# Antibody side chains against a DUF86 domain-containing protein

The target was a DUF86 domain-containing protein from Clostridia.

Target sequence: MGPAGTCNYSPRLVQLCPGHFYRLGRVIVTASRIDLVRLTAKISDIEECLGILRGYAGYVDEQFLENAEAVRSARYTFIVLVEAAVNIAMHLCARLLRQAPATYAESFEMLAEHGFLPAELARRLAQMVGFRNLLVHGYEKIDDRRMLKVTREDLGDLELYLAAIREVLAREKGNHGQRR

Starting antibody Fv, numbered sequentially along each chain: VH: DVQLQESGPSLVKPSQTLSLTCSVTGDSGSRLAWSWIRKFPGNRLEYMGYVNILESTYYNPSLKSRISITRDTSKNQYYLDLNSVTTEDTATYYCANLVRDYWGQGTLVTVSA VL: DIVLTQSPATLSVTPGNSVSLSCRASQSVGSAIHWYQQKSHESPRLLIKYANERLSGIPSRFRGRGRGTRFRLSINSVETEDFGMYFCQQSNQFLATFGGGTKLEIK

A model of the two together, with the target as the first chain:
């Protein structure tokens, strides 16, 4: 089997090689450019992480700051959350945009350039990458108040991000499932 | 290396559809989202909407009933249709990408009987 | 819609003097305010992005500041090439909106 398989062409069709499509009025049948199963799994990972972090947002300050297990769980969960968000962004850049961002943060700006995110949301998501990098490097003292503040104030940006990604998935499912 | 050129009629009669084309050259522009923005006499700028590579659109709510933005990615062309125009739609029309700061030269469209 | 109010509408200045242009947002936009210059018969040109990030090639006499709802563009020692229209624009939402502009003109 060659790459992308056999190219099927009909005089009534426009193009059938990778991203195959067939005529049927205005609907084009194409193989999905994105891995819908992978992206759905990453969305679920983000949702689980958000649920955990929202639980910590409800702690009183001392309840969180004096609980080493809660602090470590919140830090780890935030790292997983941001990595899942980046994984989605990088996948879209590669598969829809044919671009390879140089950094995790640039993946979000690239999505904004291409009309998937508002520019300010992309900038705030890129700032979350910066905080994730601080957590990953394991500095002797990380500002636990900042971790708590993030759980209380910044998770809404991930909800907006998921809404934007769900619109992409819905569009790709419609395109993939039509004109068959 | 991206260049943008707006084209279309410079005069449109009231109640007709204003139709403009943005032609984009340069390899890096073919997957970008492209917006339409207009400048009225008196220098007020209005964002009209965009279309992205998935053909998803966003329209300014003030124009939603009258506007259509579409693309032909194979030609690297992007189209604005504004229905039922009035003299208040007289403006210079630009295609643009605000994040990359790409702007066309603009084309003046006058709506007049 | 996020409304951007620019003041003053017109600013007359003698070259060599400094000016400050105001942009106020009807709700917080964080740092997502961008400043454009537009001269007669030209397309807008981005000067400052995200309140204070000057683009490459923009003279250092242009400085932006602000956060939330209040923003300013300062031009130190205005030069004759600086006369024209100045617009702020917000990118906090998909619906970009622009201020009404400040015309910078020779006194």

All structures and binding outcomes here came from computational prediction rather than measurement.

## The heavy chain at target residues 113 to 115

Step 1, heavy-chain L32Y, was predicted to weaken binding. Tyr32 lay against the target's Glu113 and His114 just as leucine had, so the larger ring found no new partner. Heavy-chain Arg31 moved its hydrogen bond from the backbone of target Leu96 to that of Leu97, and the backbone of heavy-chain Leu54 lost its bond to target Arg171. The added bulk may have disturbed the neighboring loops, and the parent sequence kept leucine.

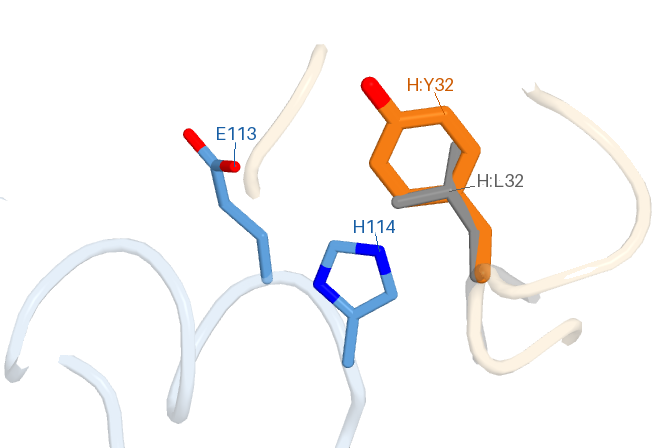
Heavy-chain L32Y beside target Glu113 and His114, with the old side chain in gray, the new one in orange and target residues in blue. Each close-up shows one of several predicted models, with close polar atoms joined by dashes; the text counts only contacts that most of the models share.

In step 2, heavy-chain Y50G was predicted to stabilize the complex. Tyr50 in CDR-H2 had rested on target Gly115 and hydrogen-bonded to its backbone. Glycine made no consistent contact, but light-chain Phe94 now reached Gly115. Removing the ring may have let the surfaces settle differently, although the contacts did not fully explain the gain. Gly50 entered the parent sequence.

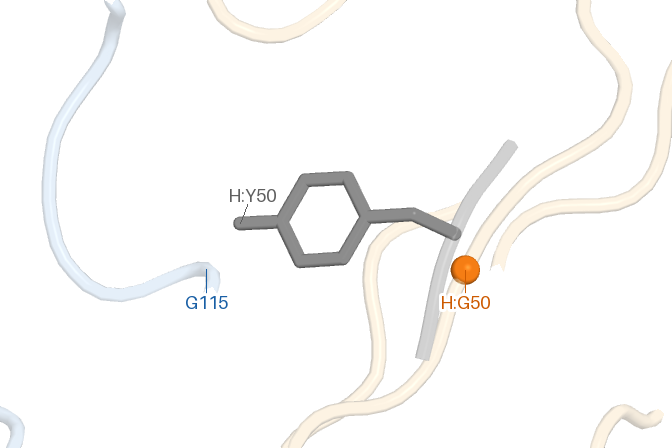
Heavy-chain Y50G near target Gly115.

## Charged and polar positions on both chains

Step 3 combined heavy-chain R100K with light-chain S31E and Q93G, and the predicted binding strengthened. Lys100 stayed against target Glu113, though without arginine's salt bridge in this model. Light-chain Ser31 had only grazed the target, whereas the longer, negatively charged Glu31 formed a salt bridge with target Arg123. Light-chain residue 93 remained at the fringe of target Pro118. Elsewhere, light-chain Phe94 left Gly115, and heavy-chain Arg31 came near the like-charged target Arg33.

The new charge pair was a plausible source of the gain, but no edit was tested alone. All three were carried forward.

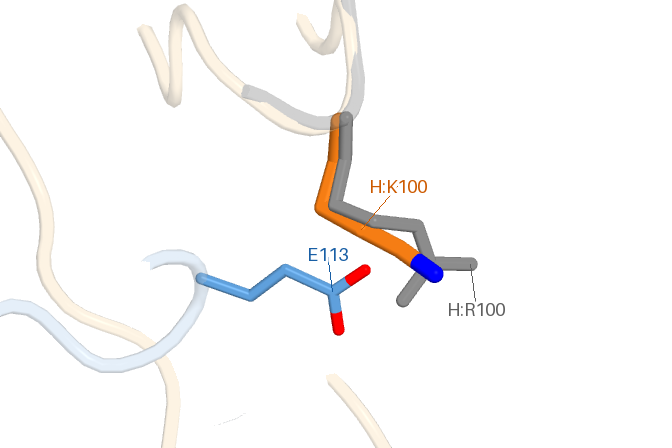
Heavy-chain R100K beside target Glu113.

Heavy-chain E55Y and K100Q, paired in step 4, were predicted to destabilize the complex severely. Glu55 had bonded to target Arg171 through its backbone, and Lys100 had lain against target Glu113. The variant could not be placed reliably, so its contacts were unknown. Each edit removed a charge near an opposite charge on the target, which may have mattered, but their effects could not be separated. Neither was kept.

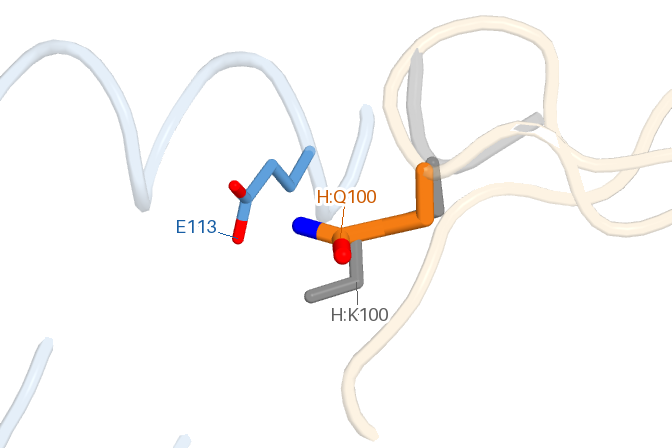
Heavy-chain K100Q near target Glu113, with the variant overlaid on the earlier design's pose.

## CDR-H2 at target Phe116 and Arg171

Step 5 introduced heavy-chain I53W and L54Y, which were predicted to weaken binding greatly. Ile53 had only brushed target Leu96 and Phe116. Leu54 had nestled among Leu96, Phe116, Val168 and Arg171, with its backbone hydrogen-bonded to Arg171 and Asn175. With aromatic rings at both positions, no dependable binding arrangement emerged. Crowding of this largely hydrophobic patch was a reasonable inference, and the parent sequence was unchanged.

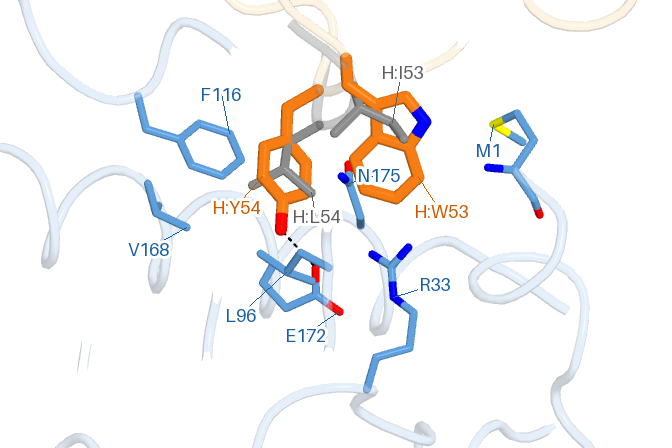
Heavy-chain I53W and L54Y with surrounding target residues, including Leu96, Phe116 and Val168.

A large predicted destabilization followed heavy-chain N52T in step 6. Asn52 had hydrogen-bonded to the backbone of target Gly115 and touched both Gly115 and Phe116. The threonine variant had no trustworthy placement. Threonine is polar too, but it is shorter and branches next to the backbone, so it may have lacked the reach or shape this site required. Asparagine stayed.

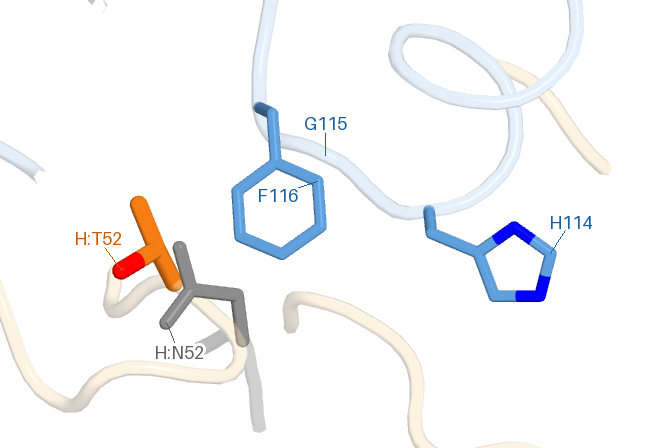
Heavy-chain N52T near target His114, Gly115 and Phe116.

Step 7, heavy-chain S56L, left predicted binding essentially unchanged. Ser56 had been at the margin of target Glu167 and Arg171, while leucine lay against Arg171. Heavy-chain Glu55 also gained a salt bridge to Arg171, and heavy-chain Tyr58 a hydrogen bond to the Gly115 backbone. These additions brought no net benefit, perhaps because contacts at an interface's edge compete with water. The edit was not adopted.

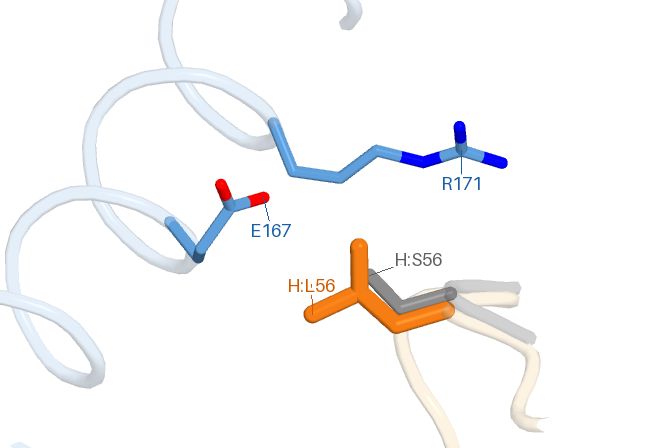
Heavy-chain S56L beside target Glu167 and Arg171.

In step 8, heavy-chain L54F was predicted to weaken binding sharply. Phenylalanine retained leucine's contact with target Leu96 and Phe116 and the backbone bond to Arg171, but lost the packing against Val168 and Arg171 and the bond to Asn175. Heavy-chain Asn52 also lost its bond to Gly115. New bonds from heavy-chain Arg31 and Ala33 to the target backbone evidently did not compensate. A flat, rigid ring seemed to suit the patch less well than a branched aliphatic side chain, and Leu54 remained.

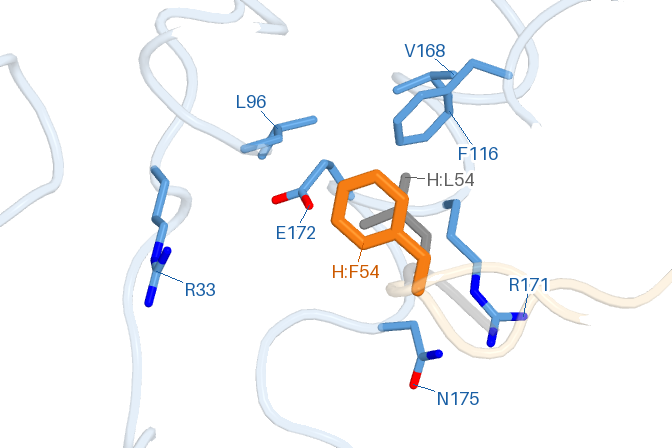
Heavy-chain L54F among target residues including Leu96, Phe116, Val168, Arg171 and Asn175.

## Heavy-chain loops at target Glu113 and Arg171

Step 9 brought together heavy-chain L32D, S56L and N97H and was predicted to destabilize the complex. Asp32 exchanged leucine's packing on target Glu113 and His114 for a hydrogen bond to His114. Leu56 again met Arg171, while His97 lost asparagine's bond to the Glu113 backbone. Despite some gains elsewhere, heavy-chain Lys100 left Glu113, heavy-chain Glu55 lost its bond to Arg171, and light-chain Tyr50 lost its bond to Ala119.

Because S56L alone had been neutral, suspicion fell on the other two edits without singling out either. Aspartate would also have placed a negative charge near target Glu113. The set was discarded.

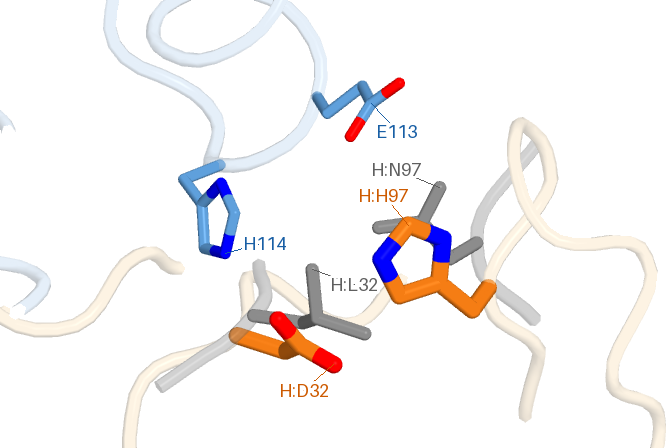
Heavy-chain L32D and N97H beside target Glu113 and His114.

Heavy-chain L54Y on its own, in step 10, was predicted to weaken binding drastically. Leucine's fit among target Leu96, Phe116, Val168 and Arg171 gave way to a model with no reliable placement. This edit was thus enough to account for the loss in step 5, leaving the effect of I53W unknown. Together with L54F, it suggested that the patch accommodated aromatic rings poorly, with or without a hydroxyl. The parent sequence kept Leu54.

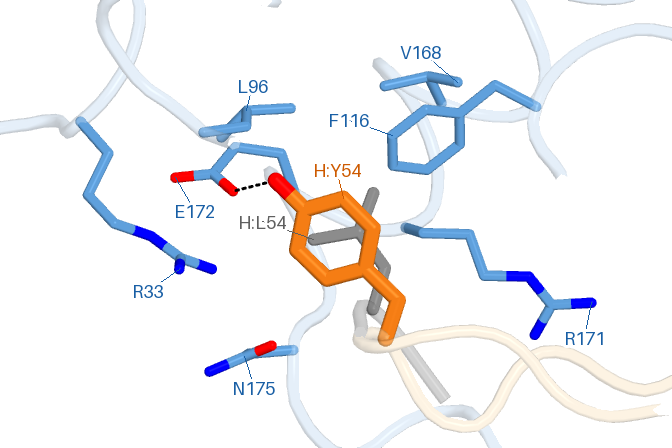
Heavy-chain L54Y with target residues including Leu96, Phe116, Val168 and Arg171.

Step 11, heavy-chain E55D, made no appreciable difference to the predicted stability of the complex. The shorter aspartate only skirted target Arg171, and the backbone bonds from heavy-chain residues 54 and 55 to that arginine disappeared. These bonds appeared dispensable here, possibly because the negative charge was preserved. Glutamate was retained.

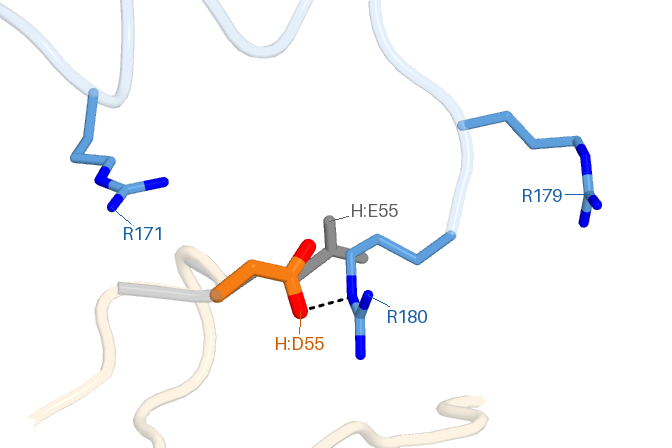
Heavy-chain E55D near target Arg171, Arg179 and Arg180.

## The light chain at target residues 116 to 120

In step 12, light-chain A32G was predicted to strengthen binding. Ala32 in CDR-L1 had pressed against target Glu120. With its methyl group gone, the backbones of both light-chain Gly32 and Glu31 hydrogen-bonded to Glu120. Glycine probably gave the target's carboxylate room to approach the loop, whose backbone amides suit a negatively charged partner. Gly32 joined the parent sequence.

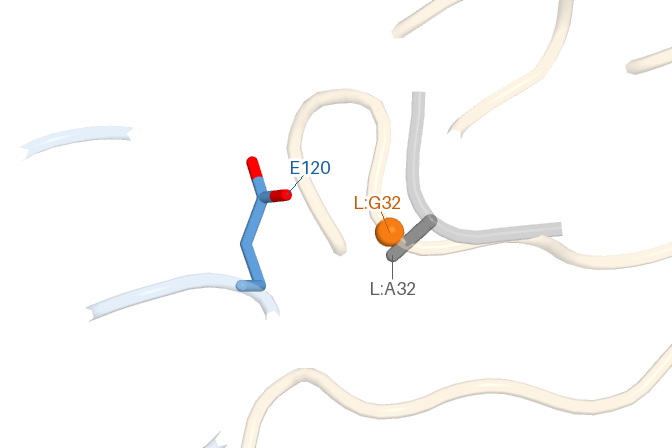
Light-chain A32G beside target Glu120.

Step 13 combined heavy-chain K100F with light-chain G32V and F94L, and was predicted to destabilize the complex greatly. In the parent sequence, Lys100 had formed a salt bridge with target Glu113, Gly32 had bonded to Glu120, and Phe94 had covered Phe116, Leu117 and Pro118. The variant's position on the target was too uncertain to interpret. Losing the charge, filling the space beside Glu120 or shrinking the hydrophobic cover could each have contributed. None was carried forward.

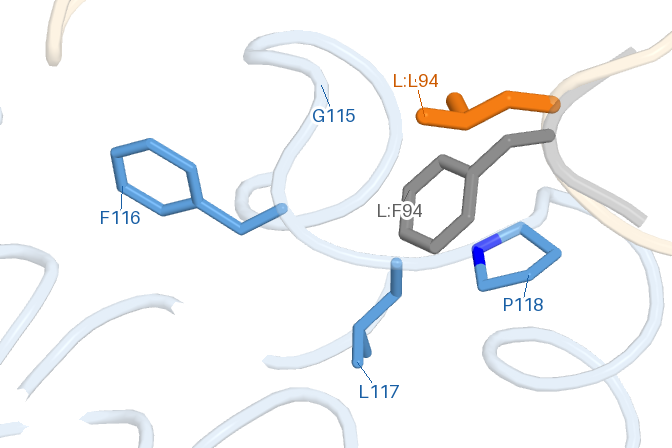
Light-chain F94L near target Gly115, Phe116, Leu117 and Pro118, with the variant overlaid on the earlier design's pose.

## CDR-H2 and CDR-L2 at the target backbone

Heavy-chain G50Y and S56T, made together in step 14, were predicted to stabilize the complex. The restored Tyr50 again lay on target Gly115 and bonded to its backbone, while Thr56, like serine, hardly reached Arg171. Heavy-chain Leu54 gained contact with Leu96, heavy-chain Asn52 gave up Gly115, and heavy-chain Ile53 left Phe116. Both edits entered the parent sequence.

Removing this same tyrosine had helped in step 2. Its value may have depended on the intervening edits, or Thr56 may have supplied the gain. Since Asn52 could give up its bond to Gly115 here, that bond alone probably did not explain the N52T result either.

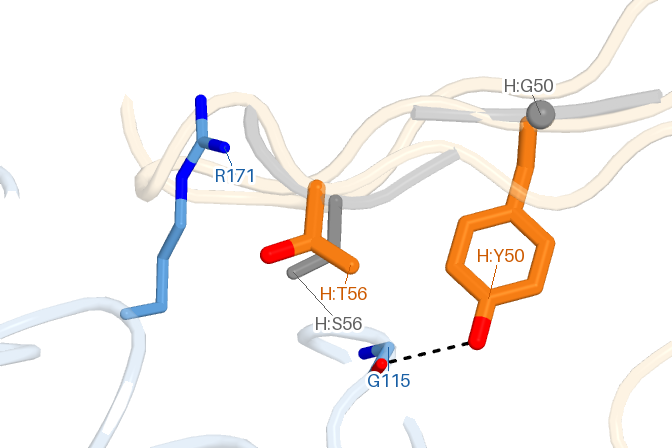
Heavy-chain G50Y and S56T near target Gly115 and Arg171.

Step 15 made heavy-chain Y50W and L54F along with light-chain Y50F, and predicted binding weakened. Both replacements for tyrosine kept their packing but lost a hydrogen bond to the target backbone, Trp50 at Gly115 and Phe50 at Ala119. Phe54 touched all of leucine's packing partners plus Glu172, yet lost the backbone bonds to Arg171 and Asn175. Other heavy-chain contacts shifted, including a new bond from Thr56 to Arg171. L54F had been harmful alone, so the cost of removing the tyrosine hydroxyls remained uncertain. The edits were rejected.

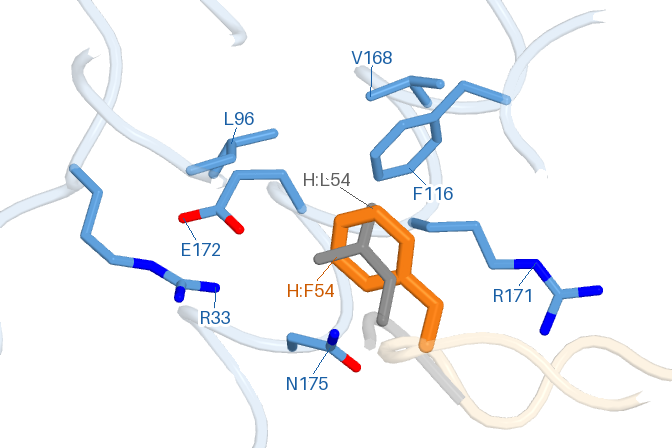
Heavy-chain L54F among target residues including Leu96, Phe116, Val168, Arg171 and Glu172.

## The interface as a whole

The best design was the parent sequence from step 14. It differed from the start by heavy-chain S56T and R100K and light-chain S31E, A32G and Q93G. Its interface was modelled with confidence, and it was predicted to bind far more strongly than the starting antibody.

Final sequence: VH: DVQLQESGPSLVKPSQTLSLTCSVTGDSGSRLAWSWIRKFPGNRLEYMGYVNILETTYYNPSLKSRISITRDTSKNQYYLDLNSVTTEDTATYYCANLVKDYWGQGTLVTVSA VL: DIVLTQSPATLSVTPGNSVSLSCRASQSVGEGIHWYQQKSHESPRLLIKYANERLSGIPSRFRGRGRGTRFRLSINSVETEDFGMYFCQQSNGFLATFGGGTKLEIK

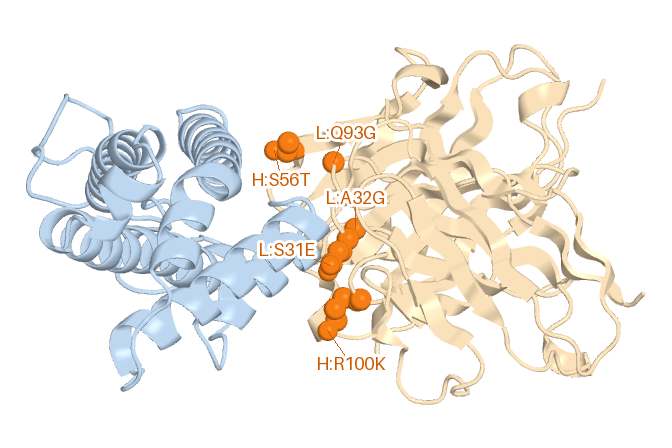
The whole final complex, with the target in pale blue, the antibody in pale orange and side chains that differ from the start as orange spheres.

The predictions most clearly favored leucine at heavy-chain 54, against target Leu96, Phe116, Val168 and Arg171, asparagine at heavy-chain 52 beside Phe116, and glycine at light-chain 32, where the backbone could meet Glu120. They also preferred leucine at heavy-chain 32, against Glu113 and His114.

Support for other positions came only from combined edits. The favored designs had a positive residue at heavy-chain 100 and asparagine at heavy-chain 97 near target Glu113, glutamate at light-chain 31 opposite Arg123, and phenylalanine at light-chain 94 over Leu117 and Pro118. Tyrosine at position 50 of each chain bonded to the target backbone, although the heavy-chain preference appeared to depend on context. Heavy-chain 55 accepted either acidic residue, and heavy-chain 56 tolerated several side chains.

The predictions argued against aromatic rings at heavy-chain 54, threonine at heavy-chain 52 and tyrosine at heavy-chain 32. More tentatively, they discouraged bulk at light-chain 32 and removal of the charges facing target Glu113 and Arg171.